# Two helices against a VRR-NUC domain: which side chains does the interface want?

The target is a VRR-NUC domain-containing protein, and the chain shown may be one domain of it.

Target sequence: MTPEAKVKRKITAKLKEMGAYYFYPMTGGYGRSGVPDIIGCYKSRFFGIEVKAGKNKPTALQMKNLREIEEQGGLALVVNEDNVSHIEEFLR

Starting binder, a 67-residue minibinder: MLSKRERRALRREYIGIARNTRAYIRTAQRAKRKNPGDGELTVALRGAIRWLKSKRRQALDEAEALR

Modelled complex:
Amino acid sequence: MTPEAKVKRKITAKLKEMGAYYFYPMTGGYGRSGVPDIIGCYKSRFFGIEVKAGKNKPTALQMKNLREIEEQGGLALVVNEDNVSHIEEFLR
Amino acid sequence: MLSKRERRALRREYIGIARNTRAYIRTAQRAKRKNPGDGELTVALRGAIRWLKSKRRQALDEAEALR
Repeated sequence: MTPEAKVKRKITAKLKEMGAYYFYPMTGGYGRSGVPDIIGCYKSRFFGIEVKAGKNKPTALQMKNLREIEEQGGLALVVNEDNVSHIEEFLR
Repeated sequence: MLSKRERRALRREYIGIARNTRAYIRTAQRAKRKNPGDGELTVALRGAIRWLKSKRRQALDEAEALR
């Protein structure tokens, strides 16, 4: 299991605990769209989460998609091992 | 410059993205119908659907440009 997959599993466990609705919009092929790894809804806001391991950063296209989510009134997060425990606080 | 083979492969990738976003739009629409009394979820799902429709349109436009 990759480090990113471990972080993603922790994220989904937390989302399930919170009662959030979520799904995985990405295809298995080339990720040229930069669509976040997880799209979901909690309370009145939809959100996108880009999952990273360690010090890895979103690509420029991934950042563009996260900004588009914010422009549409959603919440945009980049989550790694260090902040996965704060997801509920970020989505509140 | 992309070869014809590379253009077809990339076009197939964008078509795949469009199919997956369509599926997620349908999933979100079903969730709205199954939870009509949950106003907060409905508002959030409308936002998600709007964004997903934009991403699907972008993917289809990219695929068309690669014909």

All structures and binding effects described here come from computation; none has been measured in a laboratory.

## 1. L52→I

What happens when leucine 52, in the binder's helix 2, becomes isoleucine? In the parent sequence L52 packs against target F23, a strand residue. The mutation keeps the side chain nonpolar and the same size, changing only its branching.

Predicted affinity decreases sharply, and the parent sequence stays. The new residue's contacts cannot be read, because the modelled pose is not reliable. Size and polarity barely change, so the contacts do not explain the drop.

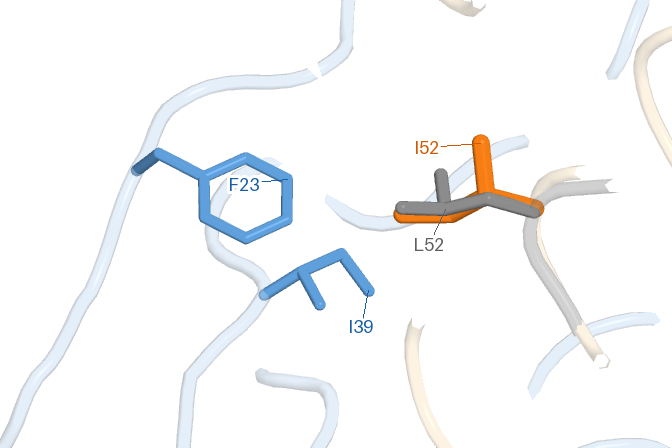
Close-up of L52→I laid onto the earlier design's pose, with the old side chain gray, the new one orange, and target residues F23 and I39 blue. Only one of the repeated predictions is pictured each time, with dashes for its possible hydrogen bonds; the text counts only contacts that most of the models share.

## 2. Y24→H and A48→R

Can two positions take more polar side chains together? Y24, in helix 1, packs on target F23, Y24 and P25, and its side chain hydrogen-bonds to the backbone of target Y24. A48, in helix 2, rests against target F46.

This candidate is predicted to bind much more weakly, so neither mutation is kept. Its pose is too uncertain to show what H24 or R48 would touch. Arginine's bulk and charge may sit poorly beside aromatic F46, but the pair alone cannot say which change matters.

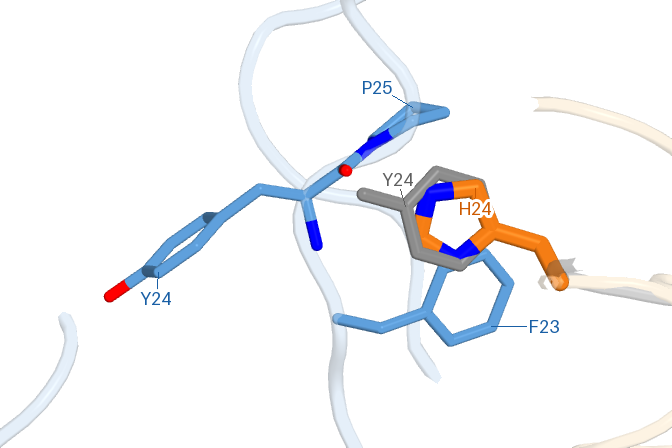
Close-up of Y24→H laid onto the earlier design's pose, with target residues F23, Y24 and P25.

## 3. A48→G and L52→A

How much side chain does helix 2 need here? Both mutations trim it: A48 packs on target F46, and L52 on target F23.

Predicted binding is greatly reduced, and the parent sequence is unchanged. The model settles on no dependable arrangement, so new contacts are unknown. A likely reason is lost nonpolar surface facing two aromatic residues, though the two losses are not separated.

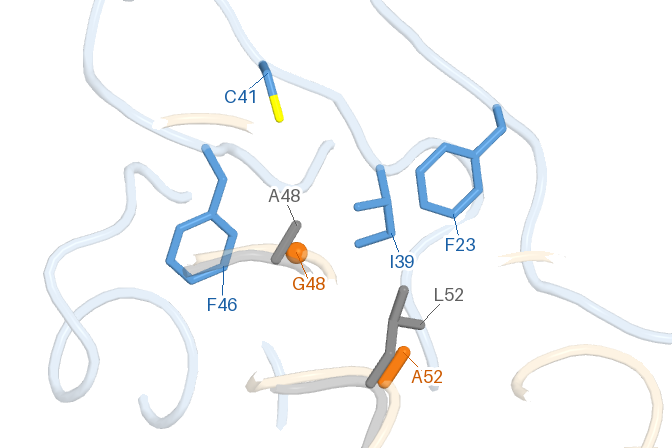
Close-up of A48→G and L52→A laid onto the earlier design's pose, with target residues F23, I39, C41 and F46.

## 4. A48→R

What does arginine do at position 48 by itself? The alanine there is small and nonpolar, and it packs on target F46.

The candidate is far inferior by the score, a prediction that leaves A48 in place. Again there is no pose firm enough to interpret. This single mutation is enough to cause a large predicted loss; a long, charged side chain probably does not suit a place occupied by a small nonpolar one.

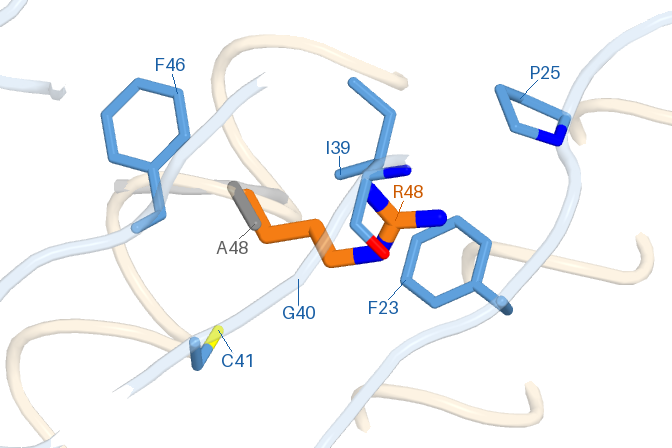
Close-up of A48→R laid onto the earlier design's pose, with target residues including F23, I39, C41 and F46.

## 5. E40→L and Q58→E

Does the lower charge of one position trade well against the higher charge of another? E40, in helix 2, packs on target K43 and S44 in a loop. Q58, in the same helix, only grazes target E68. The mutations remove a negative charge from position 40 and add one at position 58.

Predicted affinity falls by a large margin, and both changes are dropped. The modelled contacts are too unsure to describe. Charge offers a plausible reason at both sites: L40 cannot attract K43, and E58 would face the like-charged E68. Their shares remain unknown.

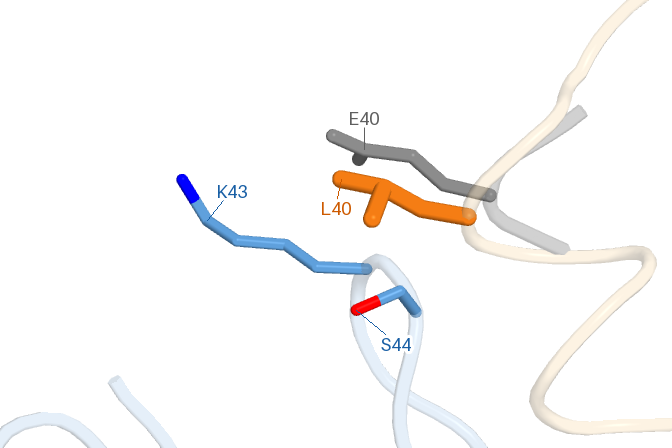
Close-up of E40→L laid onto the earlier design's pose, with target residues K43 and S44.

## 6. Y14→W and E40→K

What if position 40 turns positive while position 14 gains a larger aromatic ring? Y14, in helix 1, has only slight contact with target R32. E40 packs on target K43 and S44.

The candidate is predicted to bind much more weakly, and the parent sequence remains. Neither new side chain has a trustworthy placement. Lysine opposite target K43 puts like charges near each other, which may contribute, but the tryptophan arrived at the same time.

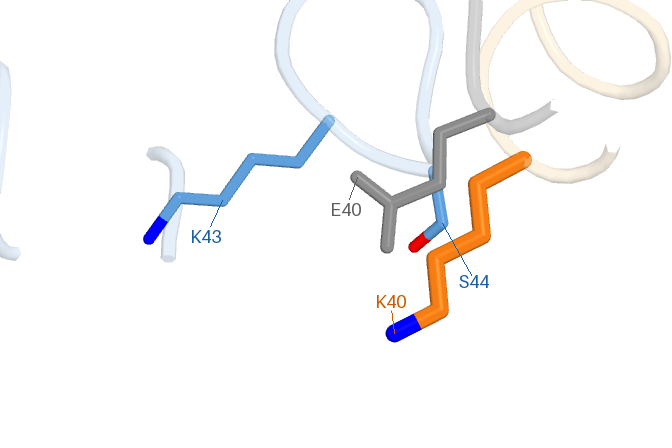
Close-up of E40→K, with target residues K43 and S44.

## 7. Y24→Q and G47→L

Can glutamine stand in for Y24 while leucine fills position 47? Y24 packs on target F23, Y24 and P25 and hydrogen-bonds to the backbone of target Y24. G47, in helix 2, lightly meets target F46.

Predicted binding is plainly reduced, though not as drastically as in the candidates above, and neither mutation is carried forward. The model gives no secure view of the new contacts. Leucine adds bulk where glycine had no side chain, a possible reason, but Q24 could equally be responsible.

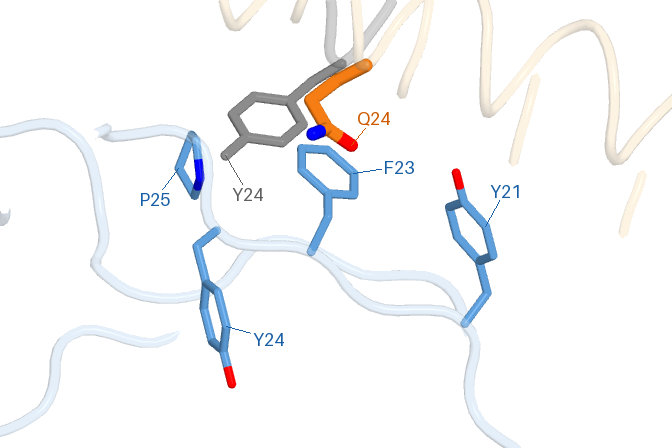
Close-up of Y24→Q, with target residues Y21, F23, Y24 and P25.

## 8. Y14→W and A28→L

Here Y14→W comes with a different partner: what does leucine at position 28 add? Y14 has slight contact with target R32, and A28, also in helix 1, has no steady contact with the target.

This candidate is predicted to bind more tightly, a plain improvement, and both mutations enter the parent sequence. W14 now packs on target R32, and L28 packs on target Y21 and F23. The backbone of W51 also gains a hydrogen bond to target Q72. Larger nonpolar surface at both sites is the likely benefit, but the pair shares the credit.

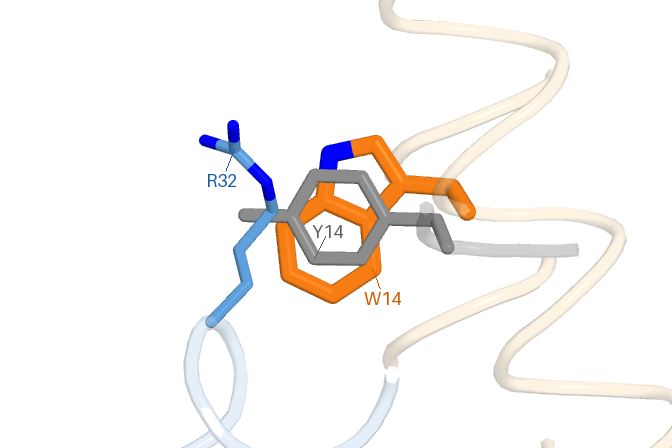
Close-up of Y14→W, with target residue R32.

## 9. E13→D and L52→I

Can a shorter acid hold the same salt bridge, with isoleucine again at position 52? E13, in helix 1, forms a salt bridge with target R32. In this parent sequence L52 touches target F23 only lightly.

Predicted affinity decreases greatly, so E13 and L52 stay. D13 still forms the salt bridge, while I52 has no steady contact with the target. W51 now packs on target N65 but loses its backbone hydrogen bond to Q72. These modest shifts do not explain so large a drop, although L52→I was also costly alone in the original parent.

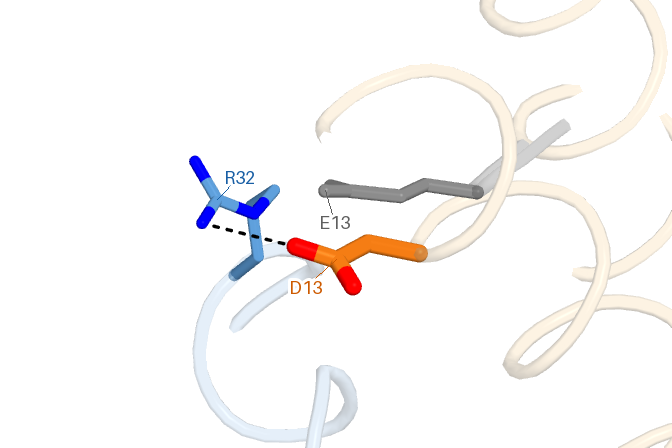
Close-up of E13→D, with target residue R32.

## 10. I17→S and W51→I

Does the interface need the bulk of I17 and the aromatic ring of W51? I17, in helix 1, packs on target G29. W51, in helix 2, reaches target V35, P36, I39, F46, I69 and Q72, and its backbone hydrogen-bonds to Q72.

By the score, the candidate is predicted to be far inferior, and the parent sequence is kept. No new contacts can be stated with confidence. Losing the broad aromatic side chain at 51 is a reasonable suspect, but the smaller, polar S17 is not ruled out.

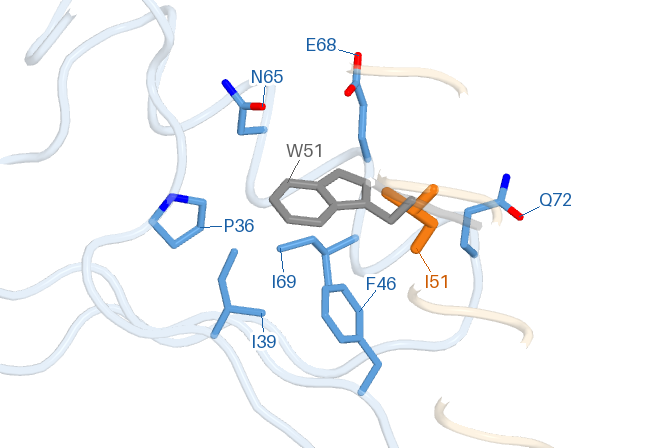
Close-up of W51→I, with target residues including P36, I39, F46, I69 and Q72.

## 11. A44→G and W51→Y

What if position 51 keeps a ring but becomes smaller and more polar, while position 44 loses its side chain? A44, in helix 2, packs on target C41, S44 and R45. W51 has the broad set of contacts just described.

Predicted affinity increases by a large margin, and both mutations join the parent sequence. Y51 packs on fewer residues, target F46 and I69, but hydrogen-bonds to N65; G44 makes only slight contact. Elsewhere, I17 now packs on target M26, L41 on Y21 and L52 on F23. Tyrosine can combine aromatic packing with hydrogen bonding, which may help, but G44 cannot be separated from it.

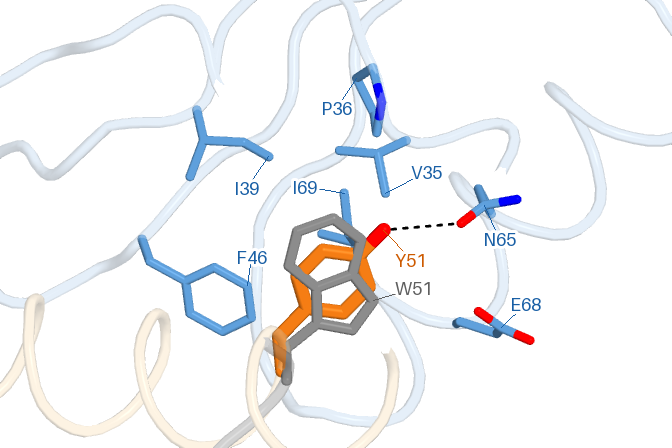
Close-up of W51→Y, with target residues including V35, P36, F46, N65 and I69.

## 12. W14→Y and K55→Y

Can tyrosine serve at positions 14 and 55 too? W14 packs on target R32 and S33. K55, in helix 2, packs on target V35, hydrogen-bonds to N65 and forms a salt bridge with E68, despite lying near the like-charged K64.

The candidate is predicted to bind far more weakly, and W14 and K55 remain. Y14 makes only light contact with R32. Y55 still packs on V35 and hydrogen-bonds to the backbone of target M26. N20 gains packing on M26, and Y51 on V35 and I39. Those gains do not rescue the score; a likely cost is the salt bridge, which neutral tyrosine cannot form.

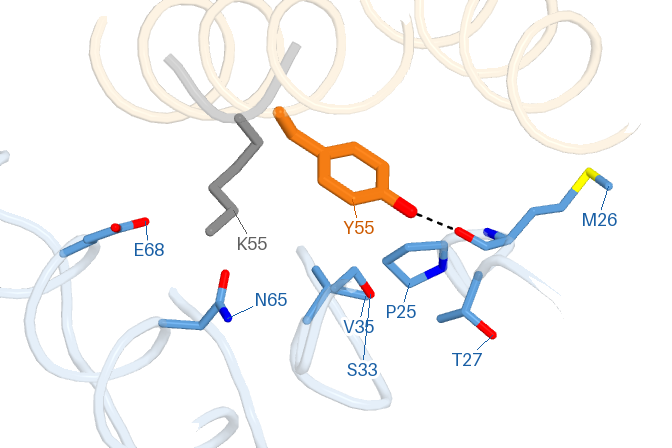
Close-up of K55→Y, with target residues including M26, V35, N65 and E68.

## 13. Y24→N

What does a small polar residue do at position 24? Y24 packs on target F23 and P25 and hydrogen-bonds to the backbone of target Y24.

Predicted binding is plainly improved, and N24 enters the parent sequence. It packs on target F23, P25 and M26, and its side chain hydrogen-bonds to the backbone of M26. Nearby, N20 now packs on M26 and hydrogen-bonds to the backbone of T27. I17 exchanges M26 for R32, W14 loses S33, and Y51 loses its hydrogen bond to N65. As the only mutation, N24 earns the predicted gain; its small, polar side chain probably suits this loop.

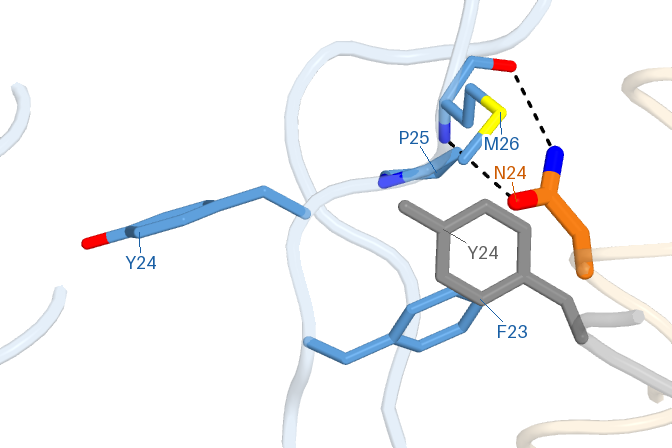
Close-up of Y24→N, with target residues F23, Y24, P25 and M26.

## 14. R50→A and Y51→R

What if the arginine at position 50 disappears and another appears next door? R50, in helix 2, hydrogen-bonds to both the backbone and side chain of target Q72. Y51 packs on target F46, E68, I69 and Q72.

Predicted affinity drops steeply, and both original residues stay. The resulting pose is not dependable enough to describe. Alanine cannot make R50's side-chain hydrogen bonds, and arginine lacks Y51's aromatic ring; either loss may matter.

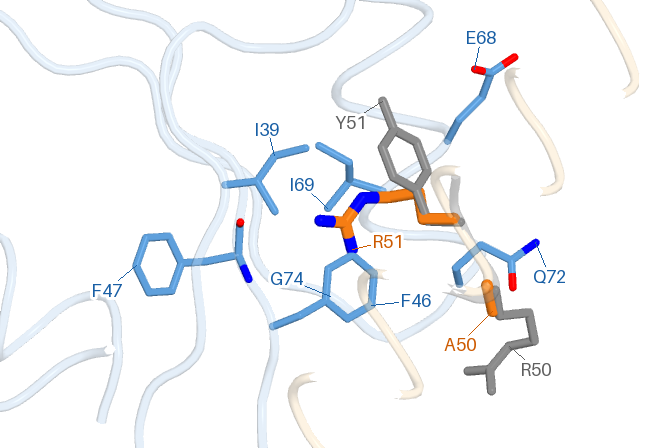
Close-up of Y51→R and R50→A laid onto the earlier design's pose, with target residues including F46, E68, I69 and Q72.

## 15. L41→F and A48→M

Would larger nonpolar side chains in helix 2 fill the interface better? L41 packs on target Y21 and C41, while A48 packs on F46.

The candidate is much inferior by the score, so the predicted best remains the parent sequence. F41 keeps both of L41's contacts, and M48 spreads across target Y21, F23, I39, G40, C41 and F46. Y51 and S54 gain hydrogen bonds to N65 and Q72, respectively. Meanwhile T27 loses F23, A31 loses Y21, and R50 loses its hydrogen bond to the Q72 side chain. The added bulk may disturb neighboring contacts, so more packing at one site need not mean better predicted binding.

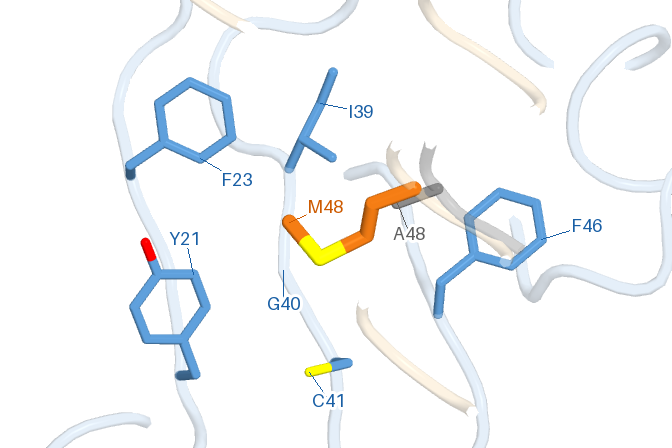
Close-up of A48→M, with target residues including Y21, F23, I39, C41 and F46.

## 16. N20→W and V43→L

Can a large aromatic side chain replace N20 beside the target's loop? N20, in helix 1, packs on target M26 and hydrogen-bonds to the backbone of T27. V43, in helix 2, packs on target S44.

This candidate is predicted to bind much more weakly, and neither mutation is retained. W20 packs on target P25, M26, Y30 and V35, and L43 still packs on S44. L45 gains C41, while Y51 gains I39 and a hydrogen bond to N65. However, N24 loses its packing on P25 and M26 and its hydrogen bond to the M26 backbone. Tryptophan's size may crowd out this polar arrangement, though V43→L was changed too.

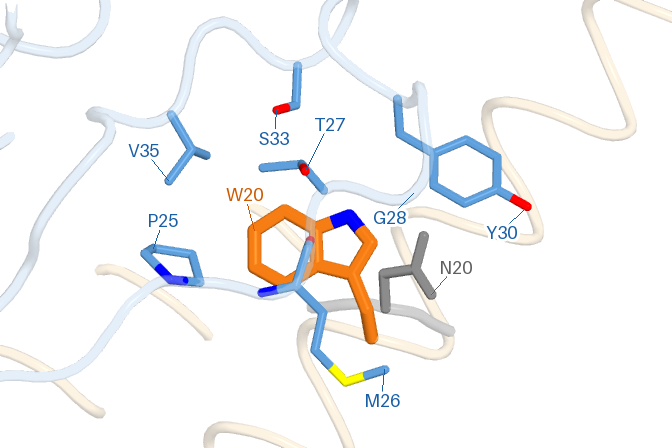
Close-up of N20→W, with target residues including P25, M26, T27, Y30 and V35.

## 17. G44→R

What happens if position 44 receives a long, positive side chain? G44 lies lightly against target C41, S44, R45 and F46.

Predicted binding is severely reduced, and glycine stays. The model offers no reliable placement for R44. Its bulk is a likely problem where glycine sits close to several target residues.

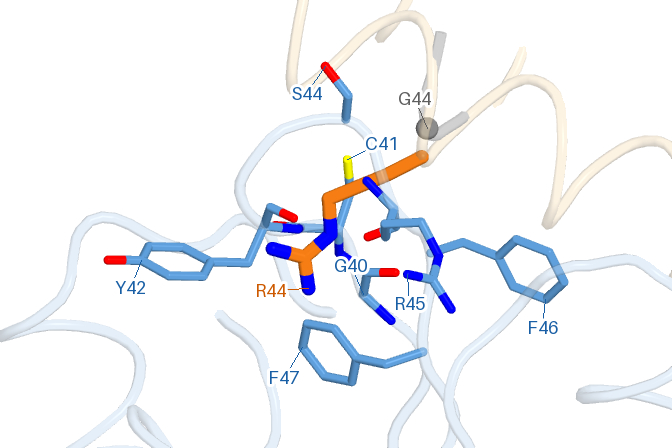
Close-up of G44→R laid onto the earlier design's pose, with target residues including C41, S44, R45 and F46.

## 18. G44→Y

Does a large side chain without a charge fare differently at position 44? The starting point is the same glycine, lightly touching target C41, S44, R45 and F46.

Predicted affinity again decreases by a large margin, and G44 is kept. No contact of Y44 can be assigned with confidence. Since tyrosine is neutral, charge alone cannot account for both results; size is the simpler inference.

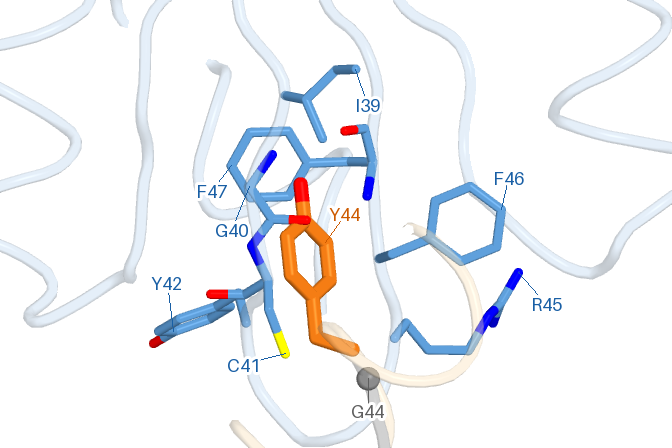
Close-up of G44→Y laid onto the earlier design's pose, with target residues including I39, C41, R45 and F46.

## 19. I17→E

Can an acidic residue replace a nonpolar one at position 17? In the parent sequence I17 packs on target Y30, R32 and S33.

Predicted binding is essentially unchanged, so the parent sequence stays as it is. E17 keeps packing on S33, adds a hydrogen bond to it, and forms another to the backbone of target G28. Packing on Y30 and R32 is lost. The new polar contacts may roughly offset the lost nonpolar ones.

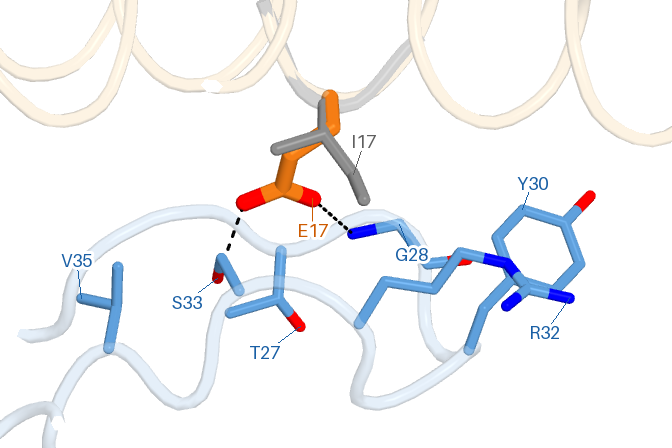
Close-up of I17→E, with target residues including G28, Y30, R32 and S33.

## What this target wants from a binder

The best candidate overall is the sequence reached with Y24→N. It carries Y14→W, Y24→N, A28→L, A44→G and W51→Y, and is predicted to bind far more tightly than the starting design.

Final binder: MLSKRERRALRREWIGIARNTRANIRTLQRAKRKNPGDGELTVGLRGAIRYLKSKRRQALDEAEALR

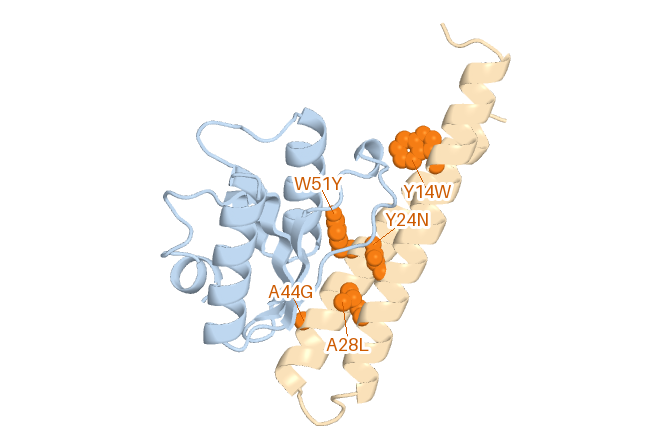
The whole final complex, with the target pale blue, the binder pale orange, and side chains that differ from the start shown as orange spheres.

In helix 1, the predictions favor an acid at position 13 for target R32, with glutamate the safer choice, and a broad aromatic residue at 14 against the same arginine. They favor leucine at 28 for the aromatic pair Y21 and F23. The evidence for 13, 14 and 28 comes from combined mutations. Near the loop around M26, small polar asparagine is favored at 24, on the strength of a single mutation. Asparagine at 20 also looks worth keeping, though its replacement was tested only in a pair. Position 17 appears tolerant: isoleucine and glutamate score alike.

In helix 2, position 51 seems to want an aromatic ring, with tyrosine favored over tryptophan, though G44 arrived alongside it. Keep glutamate at 40 near target K43, arginine at 50 for Q72, and lysine at 55 for N65 and E68; each was replaced only in a pair. Leucine at 52 is better supported, since isoleucine alone brings a large predicted loss.

The clearest things to avoid are bulky side chains at 44 and arginine at 48. Methionine and glycine at 48 also accompany losses, but only in pairs. The broader lesson is to match size and charge to each site: as W20 and M48 show, touching more of the target does not guarantee stronger predicted binding.